Biochemist: The target is holo-[acyl-carrier-protein] synthase.

Target sequence: MIKGIGIDIVELNRMKDLLQRQKKIINRVLTPLEKDHFEALSEKRRIEFLAGRFAAKEAFSKAFGTGIGQNLSFLDIEIQKDEKGKPFIIKPFSEGVHLSISHSEQYAIAQVVIEKREEII

Starting minibinder sequence: SAEEEFRELERRTDELLDGLVERLRNNGVSEERTIAALAKGSLLVASIVEKAKGKSVDETVDEIANAFNKVAESVIASQ

The two are predicted to dock like this:
Amino acid sequence: MIKGIGIDIVELNRMKDLLQRQKKIINRVLTPLEKDHFEALSEKRRIEFLAGRFAAKEAFSKAFGTGIGQNLSFLDIEIQKDEKGKPFIIKPFSEGVHLSISHSEQYAIAQVVIEKREEII
Amino acid sequence: SAEEEFRELERRTDELLDGLVERLRNNGVSEERTIAALAKGSLLVASIVEKAKGKSVDETVDEIANAFNKVAESVIASQ
């Protein structure tokens, strides 16, 4: 049973501008592991990565029902890639969580679907 | 402003996604097939939003709604 869904759309140029003005945004959005991946990328791919992860975490918070705030921060959510390179959410939980991230020239778009779990954390 | 229009587009797209889930559920579509349909929906949103330069929020939302309706019709018809 689908418990929740969420979508978030991030404009790449807005993310680029924000990163140029406030580099600390990286530490506010990305976990240490995600930051390691981010730092290995070219400048253009860094913008796409950061925007994609930002959108994915916002979409997760919408699907979860809390939004980003006191009960769920960006750093509570971690995205990794599976053996085929597909992004998935590993934290706060992965079971029943379906993530899609796409991007275009102008936007990063993420969608999260959360299924009902027998054990709710 | 452009930021306010973008937030409005996002909010209305969220509403359309909720409607798509409800429509598929009401027509007996399995959760697995609904999740697949939502993934297809997000790809369509990406394509439509990329081509939305010069279009109003209303026009873009209408395109997304039409795309979601076609996805729903296809999924329901195939069960």
């Amino acid at each position: 049973m689908i418990k929740g869904i969420g979508i978030d759309i991030v404009e790449l140029n807005r993310m680029k501008d924000l990163l140029q003005r406030q580099k600390k945004i990286i530490n506010r959005v990305l976990t240490p592991l995600e930051k390691d991946h981010f730092e290995a990328l070219s400048e253009k791919r860094r913008i796409e990565f950061l925007a994609g992860r930002f959108a994915a975490k916002e979409a997760f918070s919408k699907a979860f029902g809390t939004g980003i705030g006191q009960n769920l921060s960006f750093l509570d959510i971690e995205i990794q890639k599976d053996e085929k390179g597909k992004p998935f959410i590993i934290k706060p939980f992965s079971e029943g969580v379906h993530l899609s991230i796409s991007h275009s020239e102008q936007y990063a778009i993420a969608q999260v679907v959360i299924e009902k779990r027998e054990e709710i954390i | 402003s452009a930021e306010e229009e973008f937030r409005e587009l996002e909010r209305r797209t969220d509403e359309l996604l909720d409607g798509l889930v409800e429509r598929l559920r009401n027509n007996g579509v399995s959760e697995e097939r609904t999740i697949a349909a939502l993934a297809k929906g997000s790809l369509l949103v990406a394509s439509i939003v990329e081509k939305a330069k010069g279009k109003s929020v209303d026009e873009t939302v209408d395109e997304i709604a039409n795309a979601f309706n076609k996805v729903a019709e296809s999924v329901i018809a195939s069960q």

All structures and binding changes here are computed predictions, not observations.

What is the verdict on F6Y in the binder: tighter, looser or the same?

Structural biologist: About the same, by prediction. The binder's Phe6, in helix 1, rests against the target's Ile9 and Tyr107. Tyrosine trades the Ile9 contact for target Glu11 and adds a hydrogen bond to Tyr107, apparently an even exchange. The starting design remains the parent, the best design so far, on which each trial builds.

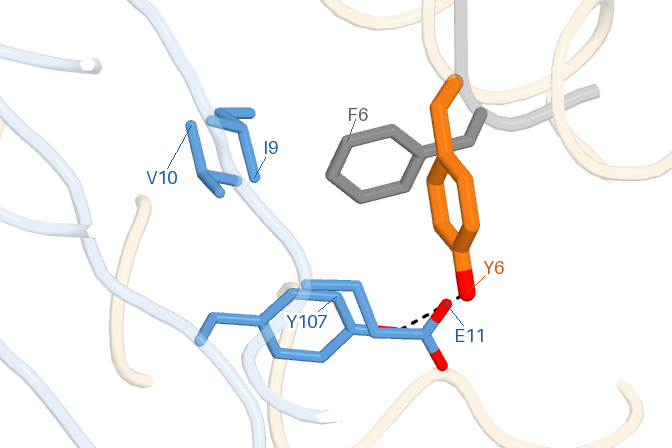
F6Y, with the old side chain gray, the new one orange, and target Ile9, Val10, Glu11 and Tyr107 blue. Here and below, any dashes link polar atoms that lie close in one sampled model; the description keeps to bonds found in a majority of the models.

Biochemist: What is the expected outcome of L17R/E31L relative to the parent?

Structural biologist: Binding is likely impaired, so the parent stays. The binder's Leu17 lies against target Ile5 and Ile7, while its Glu31, in helix 2, hydrogen-bonds to the backbone of target Met1 and Ile2. Neither new side chain can be placed reliably. A charge in a hydrophobic patch or the loss of a hydrogen-bonding group could each hurt, but this trial cannot separate them.

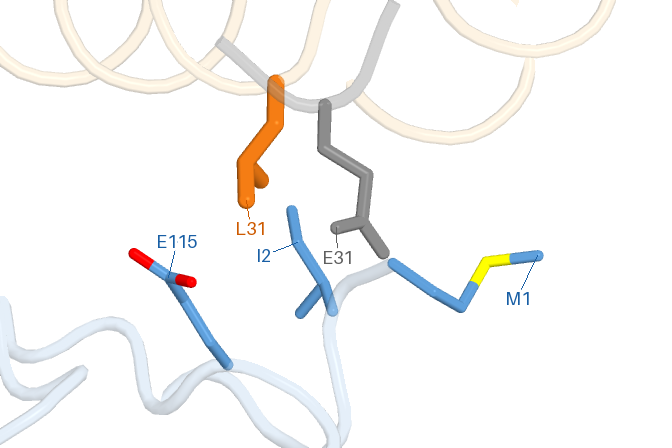
E31L with target Met1, Ile2 and Glu115.

Biochemist: Would E31W strengthen the binder's grip?

Structural biologist: No, the predicted grip is far weaker, and the parent keeps Glu31. The tryptophan's position is uncertain. I infer that glutamate's hydrogen bonds to the target's N-terminal backbone are worth more than any relief from the like charge of target Glu115 nearby.

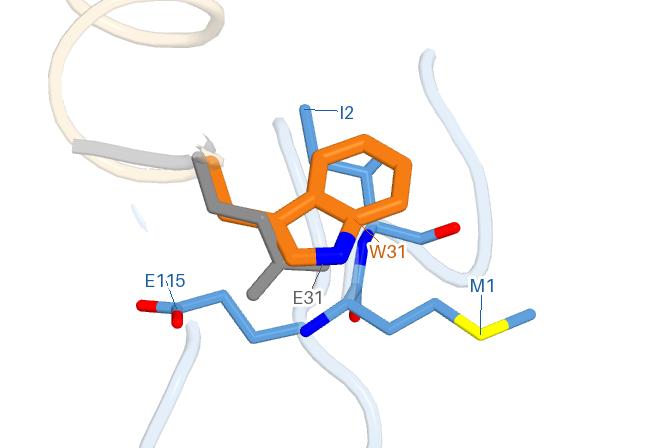
E31W laid onto the parent's pose, with target Met1, Ile2 and Glu115.

Biochemist: Give me a call on T34Q: keep, cut or indifferent?

Structural biologist: Keep; modelled binding improves, and this becomes the parent. In binder helix 2, Thr34 sits against target Ile2, whereas glutamine only grazes it. The binder's Glu31 also comes into contact with target Glu115, but neither change clearly explains the gain.

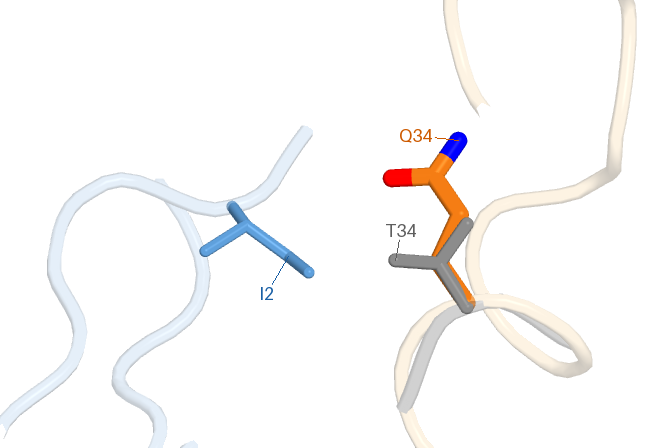
T34Q beside target Ile2.

Biochemist: Does D18E make binding tighter or looser, or leave it alone?

Structural biologist: Much tighter in the prediction, so it is carried forward. At this position in binder helix 1, both aspartate and glutamate merely brush target Ile5. The charge is the same and the reach a little longer, and the contacts do not account for so large an effect.

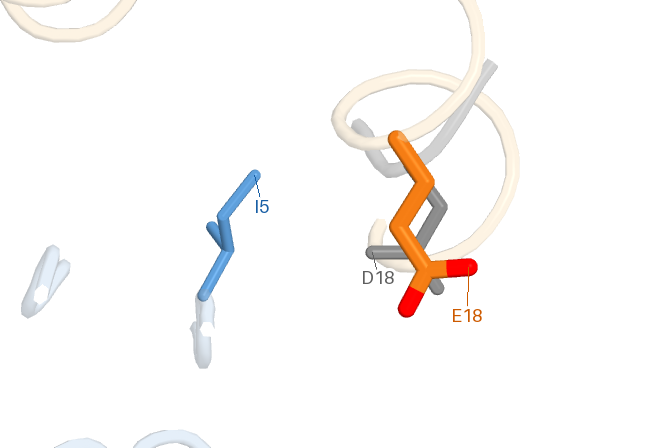
D18E beside target Ile5.

Biochemist: How should F6A compare with the parent?

Structural biologist: Binding is expected to be greatly impaired, so the binder keeps Phe6. Alanine still touches target Tyr107 but no longer reaches Ile9. Some contacts form elsewhere, while binder Val45 leaves target Ile7 and binder Glu50 loses hydrogen bonds to target Ser104 and Gln106. Since tyrosine is tolerated, this site probably needs the broad surface of a ring.

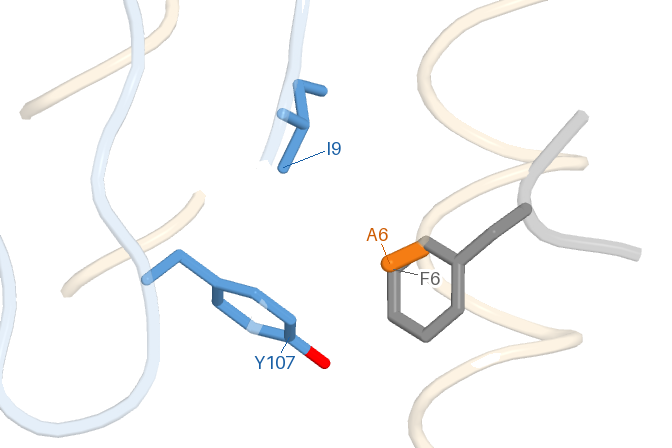
F6A with target Ile9 and Tyr107.

Biochemist: Would L9A give a firmer hold?

Structural biologist: No, the computed hold is much weaker, and the substitution is dropped. The binder's Leu9, in helix 1, leans on the target's Ile9. Alanine makes no lasting contact, and binder Glu10 also loses its packing against that isoleucine. This suggests that covering target Ile9 takes a sizeable nonpolar side chain.

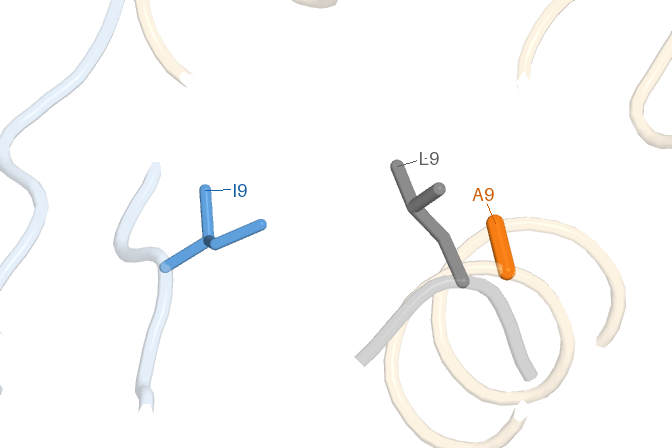
L9A beside target Ile9.

Biochemist: Is A39G a keep, a cut or neither?

Structural biologist: Neither; predicted binding is flat, and the parent stays. Ala39, in binder helix 2, skims target Ser100 and Gln111, and glycine skims only Gln111. The methyl group seems to contribute little.

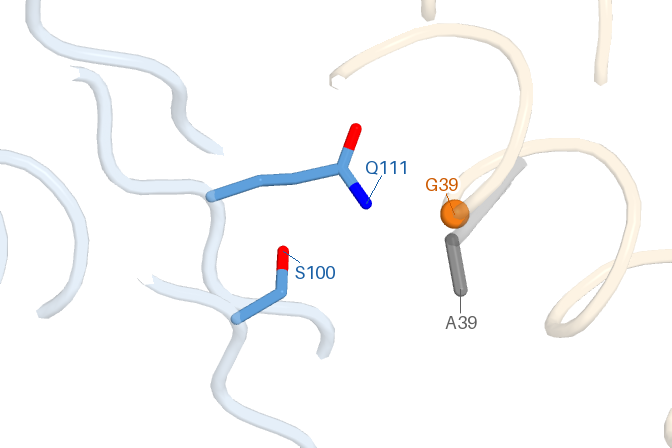
A39G with target Ser100 and Gln111.

Biochemist: What is your verdict on A46L?

Structural biologist: Far tighter, as modelled, making it the new parent. Ala46, in binder helix 2, contacts only target Ile109. Leucine keeps that contact and extends to target Ser102, His103, Ser104 and Tyr107, while binder Val45 also gains contact with Ile109. The larger hydrophobic side chain probably fills space over the target's strands that alanine leaves empty.

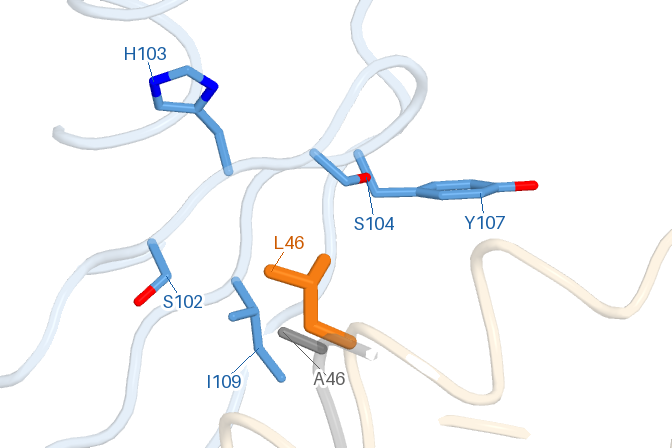
A46L with target Ser102, His103, Ser104, Tyr107 and Ile109.

Biochemist: What should we expect from E50A?

Structural biologist: A large predicted loss, so the binder retains Glu50. This helix 2 glutamate hydrogen-bonds to a target loop, at Ser104 and the backbone of Glu105 and Gln106. The alanine cannot be placed with confidence, but a methyl group cannot accept hydrogen bonds as a carboxylate does, which plausibly explains the loss.

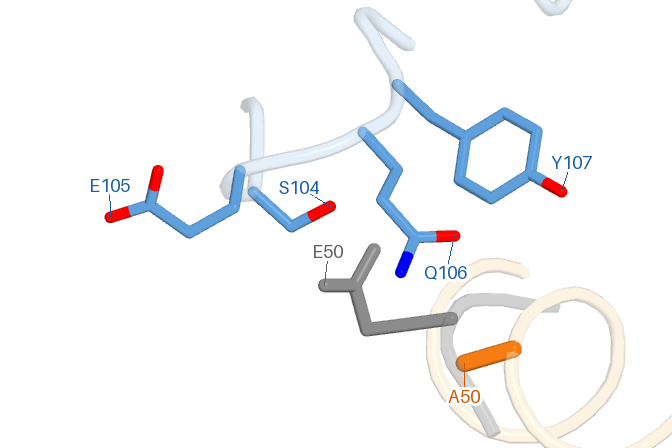
E50A with target Ser104, Glu105, Gln106 and Tyr107.

Biochemist: Does V49W strengthen the grip?

Structural biologist: No, it sharply weakens the modelled grip and is set aside. Val49, in binder helix 2, meets target Tyr107, and tryptophan reaches target Ile9 as well. There are other gains, including a hydrogen bond from binder Ser42 to target Gln111. However, binder Glu10 loses its packing on target Asp8 and its bond to the Ile9 backbone, and binder Thr13 leaves target Ile7. The bulky ring may unseat part of helix 1.

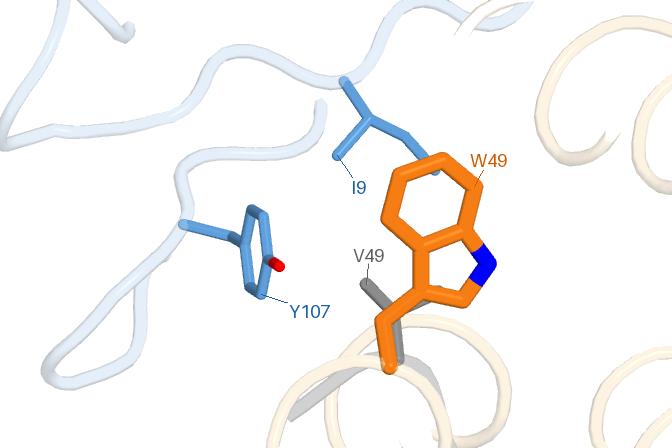
V49W with target Ile9 and Tyr107.

Biochemist: What is the call on I35R/S42A?

Structural biologist: Cut; predicted binding worsens. Both lie in binder helix 2. Arg35 keeps isoleucine's contacts with target His98 and Glu115 and adds a salt bridge to Glu115, while Ala42 touches target Gln111 as serine does. Elsewhere, binder Glu3 loses its salt bridge to target Arg14, and binder Glu31 loses its bond to the backbone of target Ile2 and its packing against Glu115. Those losses may outweigh the new bridge, though neither substitution can be blamed alone.

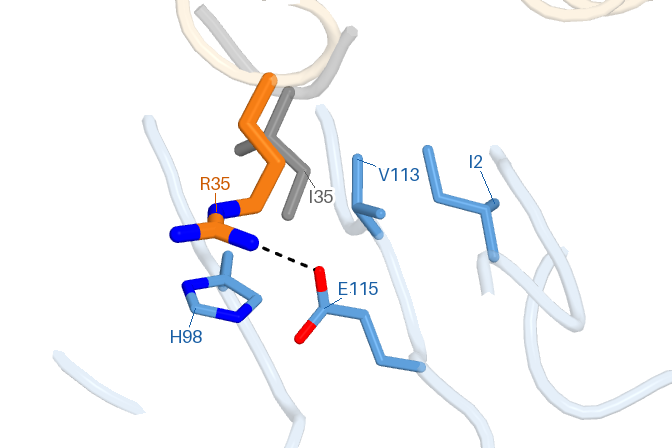
I35R with target Ile2, His98, Val113 and Glu115.

Biochemist: Is V45I/E50R tighter, looser or the same?

Structural biologist: Much looser by prediction, so the parent stands. Binder Ile45 contacts target Ile7 and Ile109, just as valine does. Binder Arg50 touches target Ser104 but makes none of glutamate's hydrogen bonds to the loop, and binder Leu46 loses contact with that serine. Given E50A, I suspect the arginine, whose side chain donates hydrogen bonds where glutamate accepts them, but V45I is not tested separately.

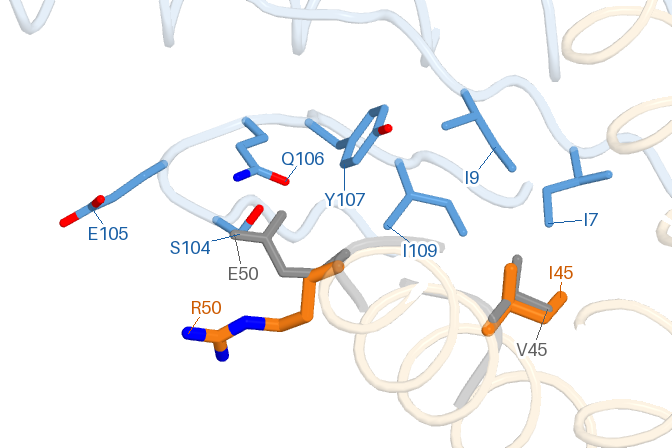
V45I/E50R with target Ile7, Ser104, Glu105, Gln106 and Ile109.

Biochemist: How is Q34F expected to fare against the parent?

Structural biologist: Binding is likely much impaired, so the binder keeps Gln34. Phenylalanine presses on target Ile2, which glutamine only grazes, and binder Glu31 gains contact there too. Yet binder Glu10 loses its packing on target Asp8 and Ile9 and its bond to the Ile9 backbone. A rigid ring here may disturb the fit farther along the interface.

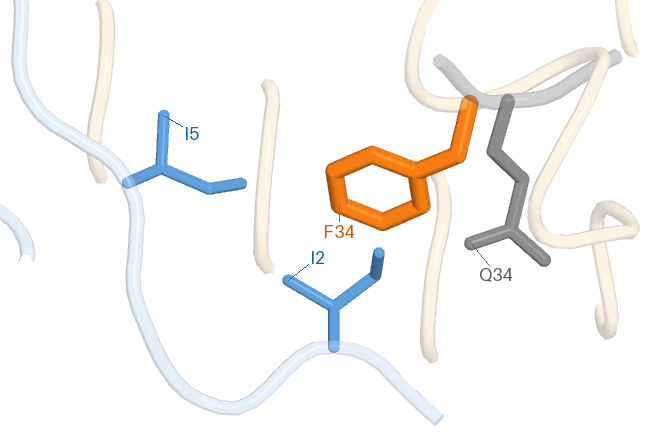
Q34F with target Ile2 and Ile5.

Biochemist: Would L17I make the binder hold on more tightly?

Structural biologist: No, the computed hold weakens, and the binder keeps Leu17. Both isomers contact target Ile5 and Ile7. With isoleucine, however, binder Glu10 loses its packing on target Asp8 and Ile9 and its salt bridge to target Lys62, and binder Arg7 nears the like charge of target Arg14. Branching closer to the backbone may shift how helix 1 sits.

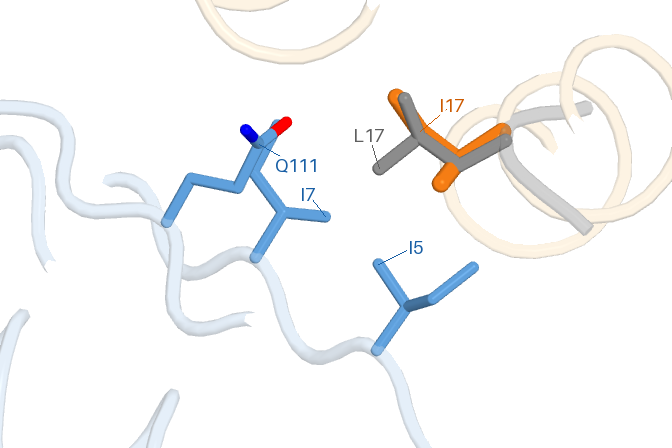
L17I with target Ile5, Ile7 and Gln111.

Biochemist: Keep, cut or indifferent on E10N?

Structural biologist: Indifferent; modelled binding is flat, and the parent is unchanged. Glu10, in binder helix 1, forms a salt bridge with target Lys62 but lies near the negative target Asp8. Asparagine gives up both the attraction and the repulsion, which may cancel, while keeping the packing and backbone hydrogen bond with target Ile9.

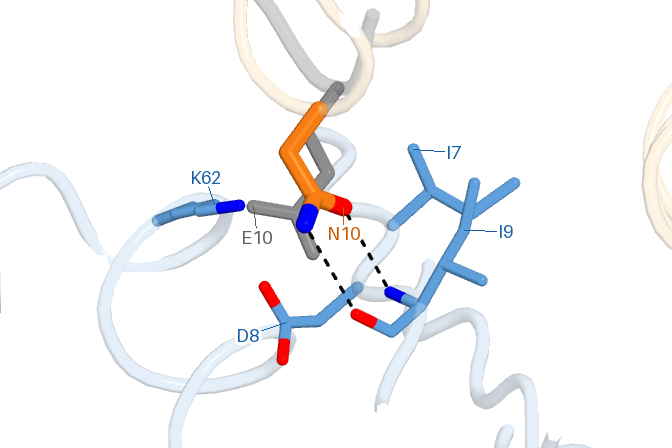
E10N with target Ile7, Asp8, Ile9 and Lys62.

Biochemist: And the verdict on E10L?

Structural biologist: About the same in the prediction, so it is not adopted. Leucine lies against target Asp8 and Ile9 without glutamate's salt bridge or hydrogen bond, and binder Asp14 loses its bond to the backbone of target Ile7. Removing the repulsion from Asp8 may offset those losses.

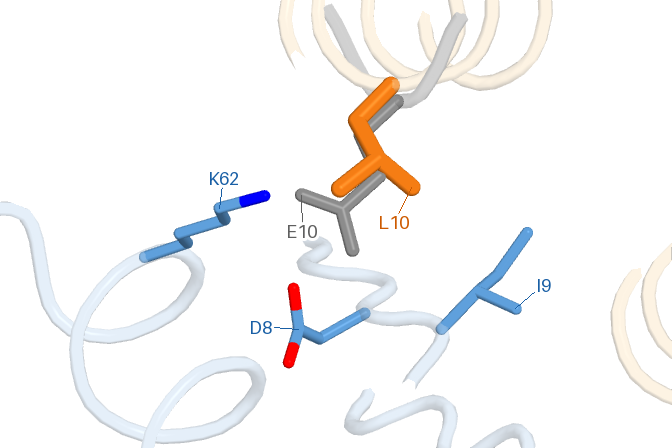
E10L with target Asp8, Ile9 and Lys62.

Biochemist: What is the expected outcome of E10K/D14Q?

Structural biologist: Binding is likely improved, and this becomes the parent. Binder Lys10 forms a salt bridge with target Asp8 and still contacts Ile9. One helical turn away, binder Gln14 keeps aspartate's hydrogen bond to the backbone of target Ile7, packs against that residue, and adds a bond to the backbone of target Ile5. Both positions give up their salt bridges to target Lys62. Better charge matching and backbone bonding may each help, but the credit belongs to the pair.

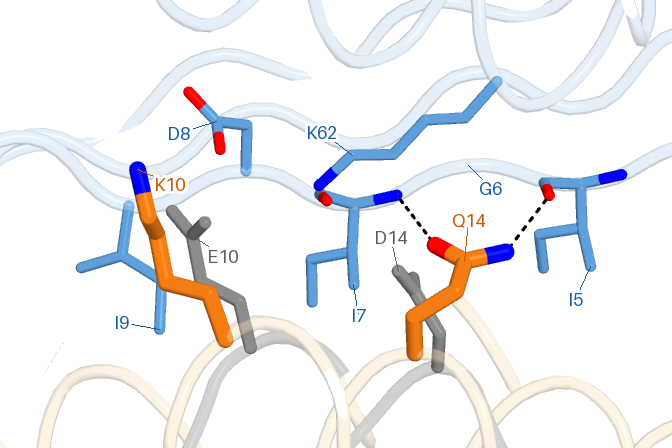
E10K/D14Q with target Ile5, Gly6, Ile7, Asp8, Ile9 and Lys62.

Biochemist: Would A2E strengthen the grip?

Structural biologist: No, predicted binding stays roughly where it is, and the parent is retained. Position 2 is at the start of binder helix 1, where neither alanine nor glutamate makes a persistent contact with the target.

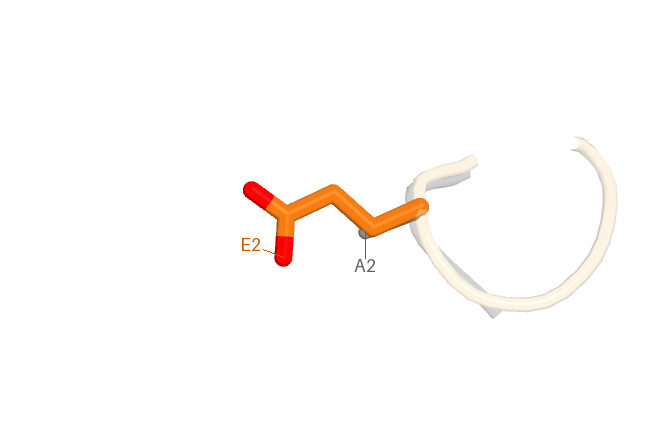
A2E, with no target residue close enough to be drawn.

Biochemist: Which design ranks best overall?

Structural biologist: The one carrying E10K/D14Q/D18E/T34Q/A46L. It is predicted to bind far better than the starting design, and its interface is modelled with confidence.

Final sequence: SAEEEFRELKRRTQELLEGLVERLRNNGVSEERQIAALAKGSLLVLSIVEKAKGKSVDETVDEIANAFNKVAESVIASQ

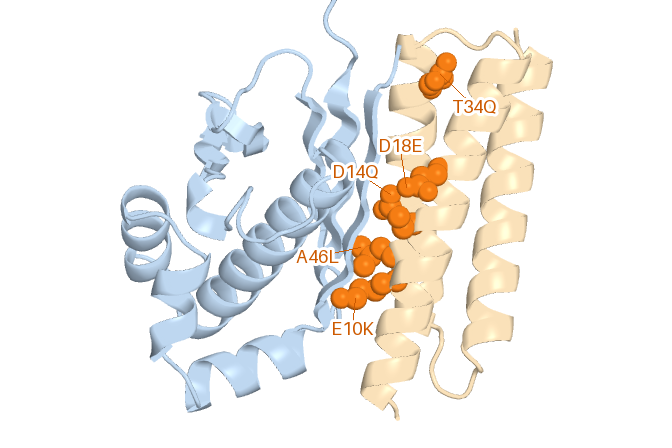
The whole final complex, with the target pale blue, the binder pale orange, and the side chains that differ from the start as orange spheres.

Biochemist: What does this target want from a binder?

Structural biologist: The predictions favor well-fitted nonpolar cover over the target's strands. On binder helix 1, that means an aromatic ring at position 6 for target Ile9 and Tyr107, leucine at 9 for Ile9, and leucine at 17 for target Ile5 and Ile7. On binder helix 2, it means leucine at 46 to span target Ser102 through Ser104, Tyr107 and Ile109, with a compact valine at 49.

They also favor glutamates at binder positions 31 and 50, hydrogen-bonding to the target's N-terminus and its Ser104 loop respectively. Binder Lys10 and Gln14 are favored together, facing target Asp8 and the strand backbone, although position 10 tolerates neutral residues. Binder Glu18 and Gln34 are preferred for reasons the contacts leave unclear, and positions 2 and 39 are indifferent to the substitutions tried.

The predictions argue against trimming binder positions 6, 9 or 50 to alanine, placing large aromatics at 31, 34 or 49, and using isoleucine at 17. They also caution against any added contact or salt bridge that comes at the cost of the fit elsewhere.